Q: The target is an SRPBCC domain-containing protein from Alphaproteobacteria.

Target sequence: MPANPNATSSGYILDRPANTIRFERDFDGSPDQSFQAWTRPEHVTQWWDATGKPLLRCDIDLRVGGKFAFVAQDHPEMPFAGVYREIVPGERLIFDAIGAIGRVTWEKRGPGTHMVVEIACASAEQMEQFVQAGVHAGTSTTLDNLVRHLGKNEAALSA

Starting minibinder: SEEKRRAVARVEKRFDASVGNLNYFILDFKEDRASPEGAGITEEDVEAFQALARRKLKKIEEDFERDLREALSQ

Predicted structure:
């Protein structure tokens, strides 16, 4: 029996019964360090774009009901925008975007952290549209960029 | 050669990321159009968006072909 199907090179799971695309990553930093990387514009700008280019703009109003907008260099015409629904520093971040719910949770594991990212689609149809568009693969790449970003900033994020 | 294979893999990865970003851009427009806020999106707006998406894809493909040719010539 495989030890963990989530440990594949794909880096995602398609949970169709739940209309959810799930990603799991482990890294050597704290939950709060990753929360900072998700919520501070100076960090988000560096890892969000799957191509590795910095964002052109990154606006974050970090409060429940606050809006965010991330503008990629290659697509200045339409930002990736959403609304924060729940903010629990170092534990949970939930937001609405593109008709779906994004959910990030962190769990400390020894000296490191286990992060779970979920894209909860509103319907099976929306999930299949996201998969057909490659959202699962693009998000997997983006999260690899995040883990790499956290590794580069380990000294600055250590306390 | 091994160096050539690595160069080609980097070009392919960059192409895949660029295409994924464009598809996300297209998906975002489709979701806006389907929303209540999208009721004002006209057929002319859709045509303009499609033309823009086609131009972006053409540029991505041109960049890929150039970069691949360069990698293979090493």
């Amino acid at each position: 029996m495989p030890a963990n199907p989530n440990a594949t090179s794909s880096g995602y799971i398609l949970d169709r019964p739940a209309n959810t695309i799930r990603f799991e990553r482990d890294f050597d930093g704290s939950p709060d360090q990753s929360f900072q990387a998700w919520t501070r514009p100076e960090h988000v700008t560096q890892w969000w774009d799957a191509t590795g280019k910095p964002l052109l703009r990154c606006d974050i109003d970090l409060r429940v009901g606050g809006k965010f907008a991330f503008v990629a260099q290659d697509h200045p015409e339409m930002p990736f925008a959403g609304v924060y629904r729940e903010i629990v520093p170092g534990e949970r971040l939930i937001f609405d975007a593109i008709g779906a719910i994004g959910r990030v949770t962190w769990e400390k594991r020894g000296p490191g952290t286990h992060m779970v990212v979920e894209i909860a689609c509103a319907s099976a149809e929306q999930m299949e549209q996201f998969v057909q568009a490659g959202v699962h693969a693009g998000t997997s790449t983006t999260l690899d960029n995040l883990v790499r970003h956290l590794g580069k900033n380990e000294a600055a994020l250590s306390a | 050669s091994e160096e050539k294979r690595r160069a080609v893999a980097r070009v392919e990865k960059r192409f895949d990321a660029s295409v994924g970003n464009l598809n996300y851009f297209i998906l975002d427009f489709k979701e806006d159009r389907a929303s209540p806020e999208g009721a004002g999106i006209t057929e002319e707006d859709v045509e303009a968006f499609q033309a823009l998406a086609r131009r972006k894809l053409k540029k991505i493909e041109e960049d890929f072909e150039r970069d691949l040719r360069e990698a293979l010539s090493q």

A: All structures and binding outcomes here are computed predictions, and none has been measured.

Q: Lys56, on the binder's second helix, hydrogen-bonds to the target's Asp74 backbone and His75, rests against His75 and forms a salt bridge with Glu77. What does p.Lys56Gly do to predicted affinity?

A: It reduces it, so the starting sequence remains the working design. The mutant cannot be placed reliably on the target, probably because glycine has no side chain to reach that loop and may also loosen the helix.

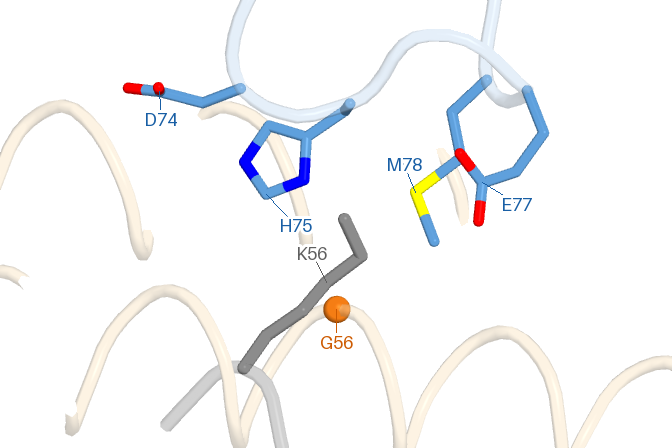
The p.Lys56Gly site, with the old side chain in gray, the new residue in orange and target Asp74, His75, Glu77 and Met78 in blue. Each close-up shows one of several predicted models, with close polar atoms joined by dashes; the text counts only contacts that most of the models share.

Q: Tyr24, on the binder's first helix, sits against target Phe80, Ile98 and Val135. How does p.Tyr24Phe alter the interaction?

A: The predicted interaction is enhanced, and this becomes the working design. Phe24 keeps the same neighbors, which suggests that this nonpolar patch prefers a ring without a hydroxyl. Elsewhere, binder Asn23 loses a hydrogen bond to the target's Ala133 backbone, and binder Arg14 comes near target Lys53.

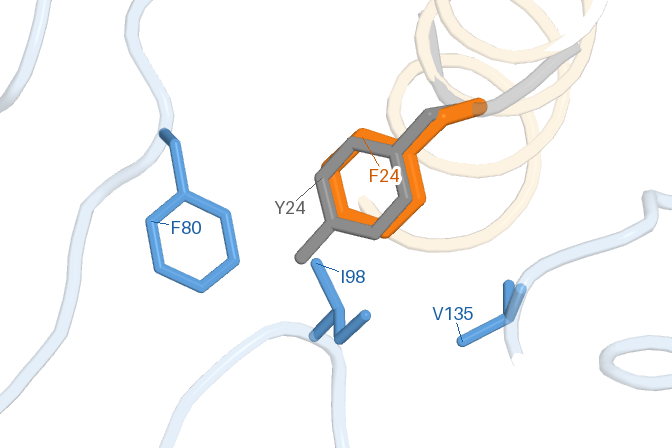
The p.Tyr24Phe site with target Phe80, Ile98 and Val135.

Q: Next door, binder Asn23 touches target Ala133. Does binding rise after p.Asn23Met?

A: No, it is predicted to fall, so Asn23 stays. Methionine also touches Ala133, and binder Arg14 moves away from the like charge of target Lys53. Neither explains the drop.

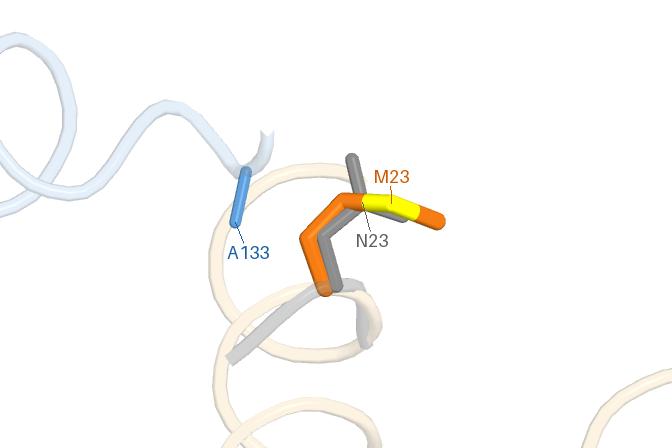
The p.Asn23Met site with target Ala133.

Q: Phe25, on the binder's first helix, lies against target His75, Glu77 and Met78. Would p.Phe25Tyr give me a better binder?

A: No, a far worse one is predicted, and Phe25 stays. The modelled binding arrangement is uncertain, but the added hydroxyl may lack room or a hydrogen-bonding partner.

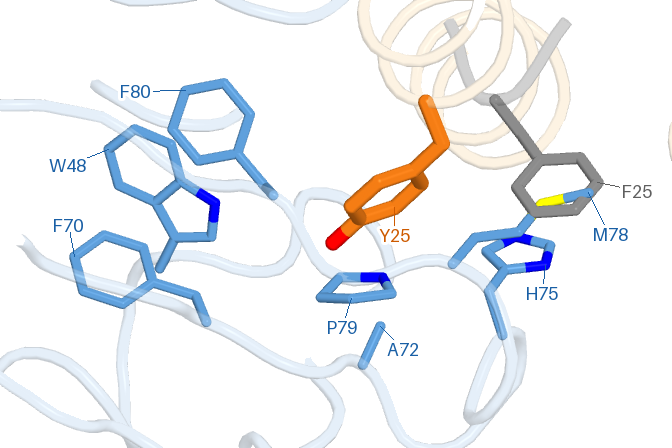
The p.Phe25Tyr site with target residues including His75, Met78 and Phe80.

Q: Farther along that helix, Glu31 only grazes target Ile98, Gln126, Gln129 and Phe130. Is binding worse or better with p.Glu31Ile?

A: Better, by prediction, and the mutation joins the working design. Ile31 settles against Ile98 and Phe130, while binder Leu27 gains contact with target Gln129. A branched hydrocarbon likely suits Ile98 and Phe130 better than a carboxylate does.

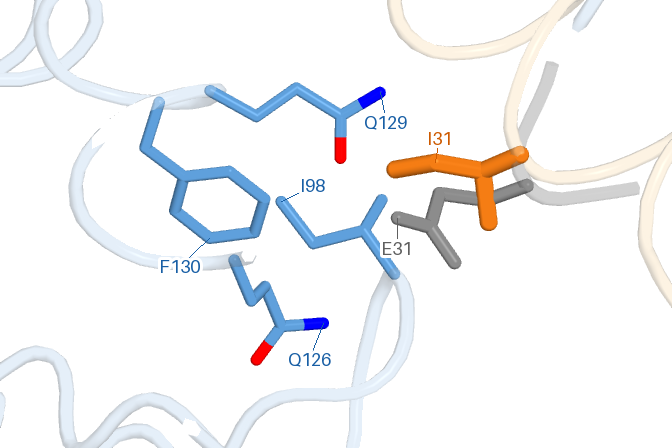
The p.Glu31Ile site with target Ile98, Gln126, Gln129 and Phe130.

Q: Binder Phe29, also on the first helix, leans on target Met78. Does p.Phe29Ile make the binder stick better?

A: No, it makes computed binding far worse, so Phe29 stays. Isoleucine hardly reaches Met78, and binder Arg14 shifts away from target Lys53. The likely cost is losing the broad aromatic face that lay against the methionine.

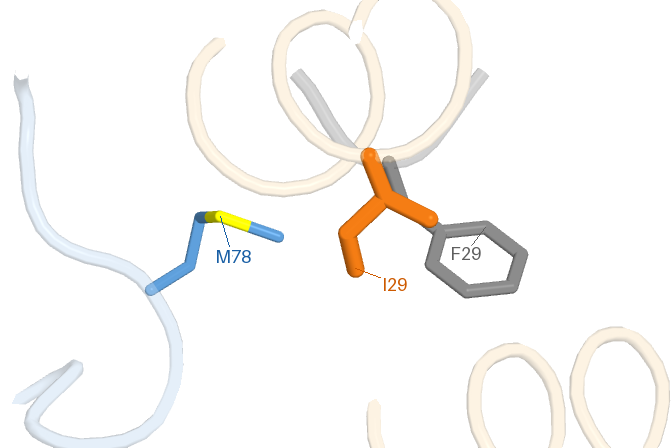
The p.Phe29Ile site with target Met78.

Q: Asn21, on the binder's first helix, hydrogen-bonds to target Asp49. What does p.Asn21Tyr do to affinity?

A: It sharply reduces predicted affinity and is not kept. No dependable placement emerges, though a plausible explanation is that the large ring crowds the nearby target loops.

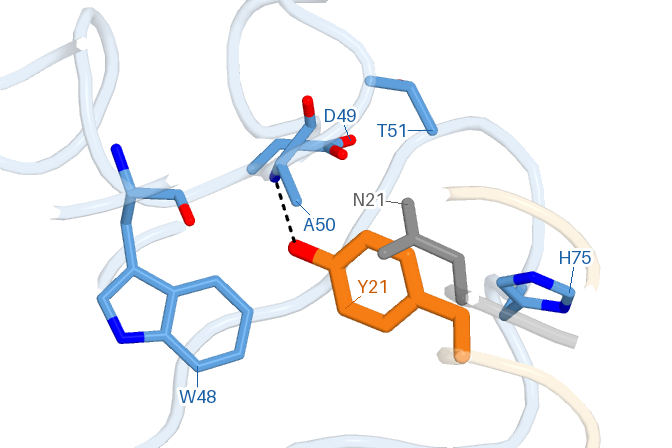
The p.Asn21Tyr site with target Trp48, Asp49, Ala50, Thr51 and His75.

Q: Histidine is smaller and could in principle replace that bond to target Asp49. How does p.Asn21His alter the interaction?

A: The modelled interaction is greatly diminished, and Asn21 stays. Again the complex is too uncertain to read contacts from. Even this ring may be too bulky here.

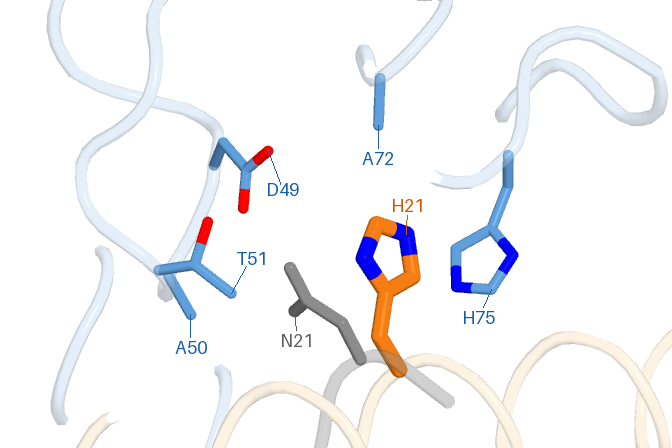
The p.Asn21His site with target Asp49, Ala50, Thr51, Ala72 and His75.

Q: Asp28, on the binder's first helix, rests against target Met78. Does binding rise after p.Asp28Gln?

A: Yes, predicted binding rises, and the working design takes on Gln28. It keeps the Met78 contact and adds a hydrogen bond to the backbone of target Pro79. Glutamine is longer and can donate a hydrogen bond where charged aspartate cannot, which probably accounts for the gain.

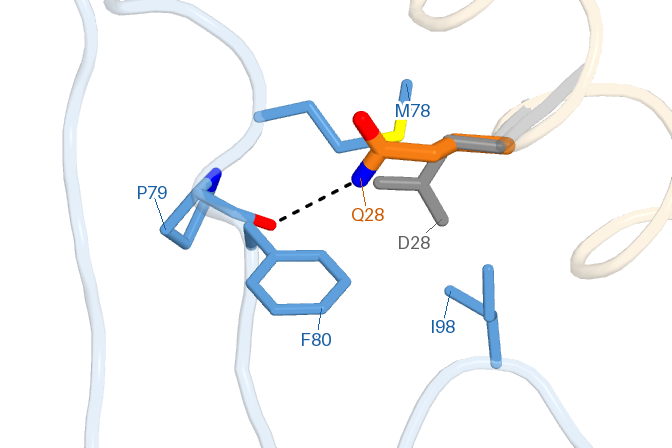
The p.Asp28Gln site with target Met78, Pro79, Phe80 and Ile98.

Q: Beside it, binder Leu27 meets Gln129, Phe130 and Ala133 on a target helix. Would p.Leu27Tyr give me a better binder than I have now?

A: No, a worse one is expected, so Leu27 stays. Tyrosine keeps those neighbors and even hydrogen-bonds to Gln129, so the contacts alone do not explain the loss. An aromatic ring may fit this surface less comfortably.

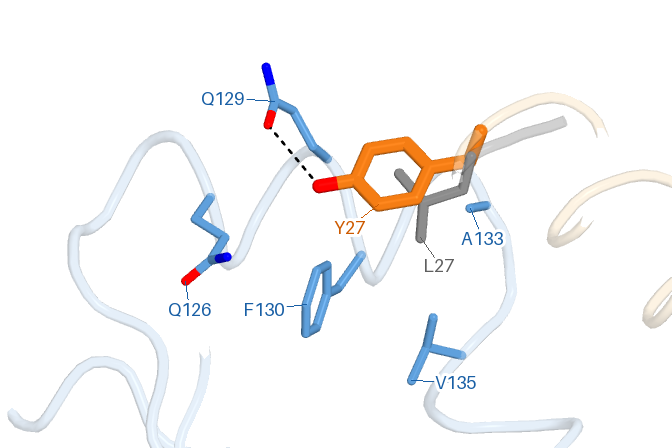
The p.Leu27Tyr site with target residues including Gln129, Phe130 and Ala133.

Q: Arg14, earlier in the binder's first helix, sits near another positive charge, target Lys53. Is binding worse or better with p.Arg14Trp?

A: Neither; the prediction is about the same, and Arg14 stays. Tryptophan removes the charge pairing but only brushes target Thr51. Any repulsion there seems to cost little.

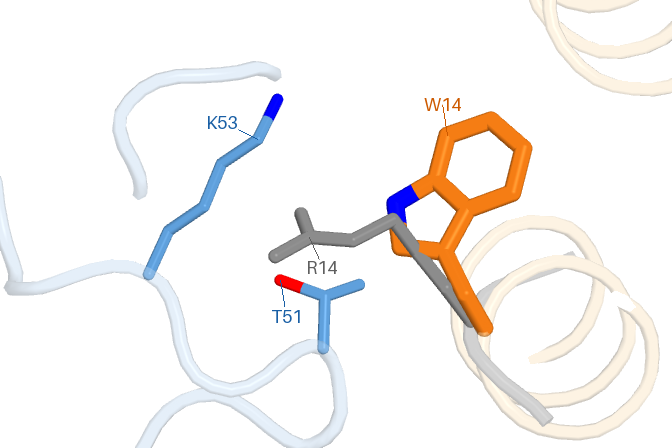
The p.Arg14Trp site with target Thr51 and Lys53.

Q: Back at binder Asn21, the hydrogen-bond partner of target Asp49, does p.Asn21Gly make the binder stick better?

A: No, computed binding stays roughly where it was, and the working design is unchanged. Glycine loses the bond and just skims target His75. The bond therefore looks dispensable, which points to bulk as the trouble with tyrosine and histidine.

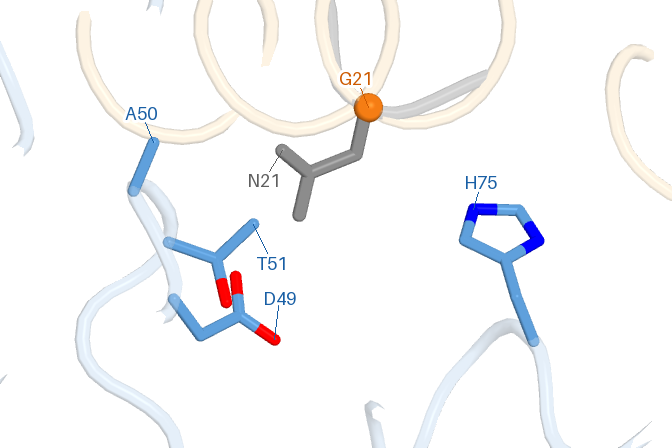
The p.Asn21Gly site with target Asp49, Ala50, Thr51 and His75.

Q: Binder Asn23 now makes only glancing contact with target Ala133. What does p.Asn23Phe do to affinity?

A: It leaves predicted affinity about the same, so Asn23 stays. The ring lies against Ala133 with no evident benefit. Taken with the methionine mutant, this suggests that covering Ala133 from here offers little.

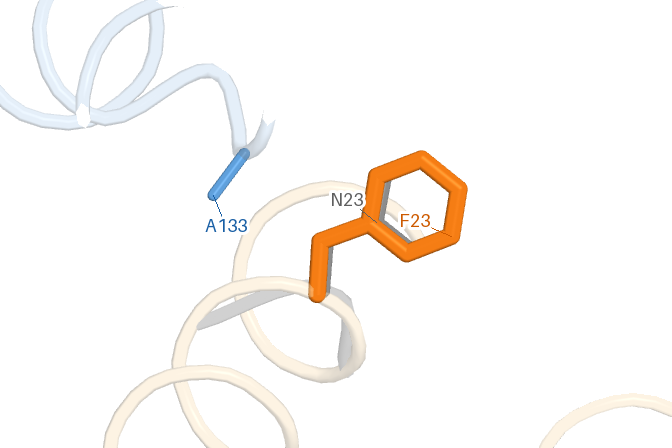
The p.Asn23Phe site with target Ala133.

Q: Binder Lys56 still has its hydrogen bonds to target Asp74 and His75 and its salt bridge to Glu77. How does p.Lys56His alter the interaction?

A: The predicted interaction is diminished, and Lys56 stays. Histidine remains against His75 but loses the hydrogen bonds and salt bridge, probably because it is shorter and mostly uncharged.

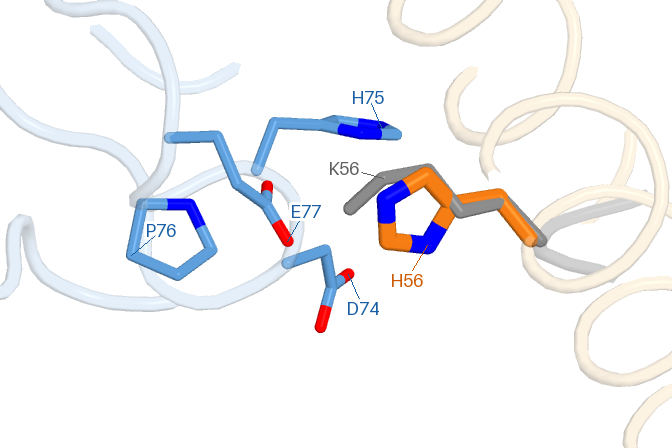
The p.Lys56His site with target Asp74, His75, Pro76 and Glu77.

Q: Does binding rise after p.Lys56Leu, which puts a nonpolar side chain where lysine bonds to that same target loop?

A: No, it is predicted to fall steeply, and the mutation is not kept. Leucine touches His75 without any of lysine's polar links, although binder Gln28 gains contact with target Ile98. Nonpolar contact apparently cannot replace the charged amine.

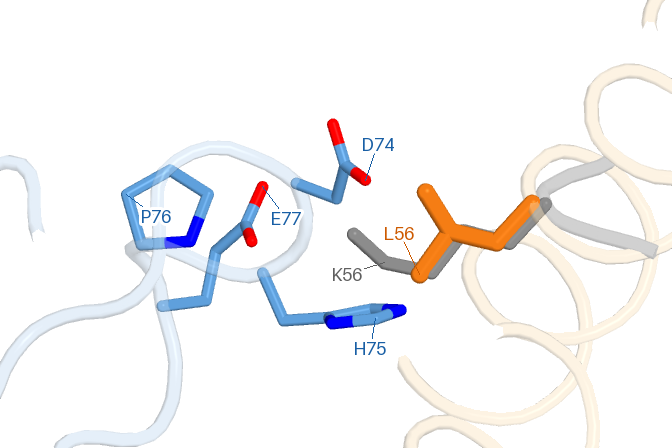
The p.Lys56Leu site with target Asp74, His75, Pro76 and Glu77.

Q: Binder Leu27 still lies against target Gln129, Phe130 and Ala133. Would p.Leu27Trp give me a better binder?

A: No, the prediction is a far worse binder, so Leu27 stays. Tryptophan keeps only the Ala133 contact, and binder Gln28 loses its hydrogen bond to target Pro79. As tyrosine also fares worse, large rings probably fit poorly here, with this one disturbing its neighbor too.

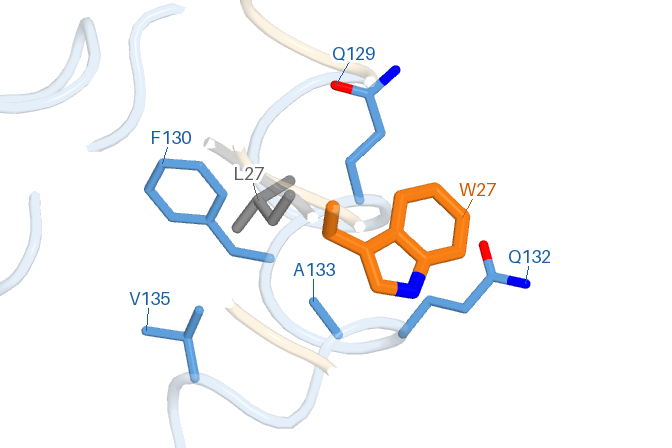
The p.Leu27Trp site with target Gln129, Phe130, Gln132, Ala133 and Val135.

Q: Which variant ranks best overall?

A: The working design carrying p.Tyr24Phe, p.Asp28Gln and p.Glu31Ile. Its predicted binding is far better than the starting design's, and its interface is modelled with confidence.

Its sequence: SEEKRRAVARVEKRFDASVGNLNFFILQFKIDRASPEGAGITEEDVEAFQALARRKLKKIEEDFERDLREALSQ

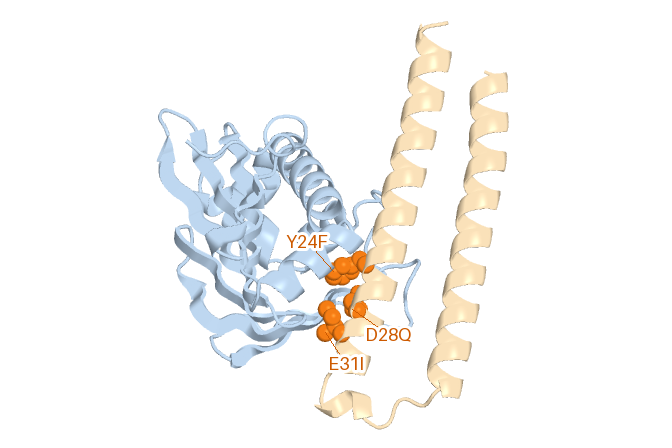
The whole final complex, with the target in pale blue, the binder in pale orange and the side chains that differ from the start as orange spheres.

Q: What does this target want from a binder?

A: The predictions favor a largely nonpolar face on the binder's first helix. Phe24 meets target Phe80, Ile98 and Val135, while Phe25 and Phe29 supply aromatic rings around target Met78. Medium-sized aliphatic side chains suit position 27, against the target helix bearing Phe130, and position 31, beside target Ile98.

They also favor polar groups that reach the target loop from Asp74 to Pro79. Binder Gln28 offers an amide to the Pro79 backbone, and binder Lys56 brings a long, positively charged side chain to Asp74, His75 and Glu77.

On the binder, they disfavor a ring hydroxyl at 24 or 25, bulky rings at 21 or 27, isoleucine at 29, methionine at 23, and glycine, histidine or leucine at 56. Position 21 appears to need a small residue more than a hydrogen bond, and the aromatics tried at 14 and 23 bring no predicted gain.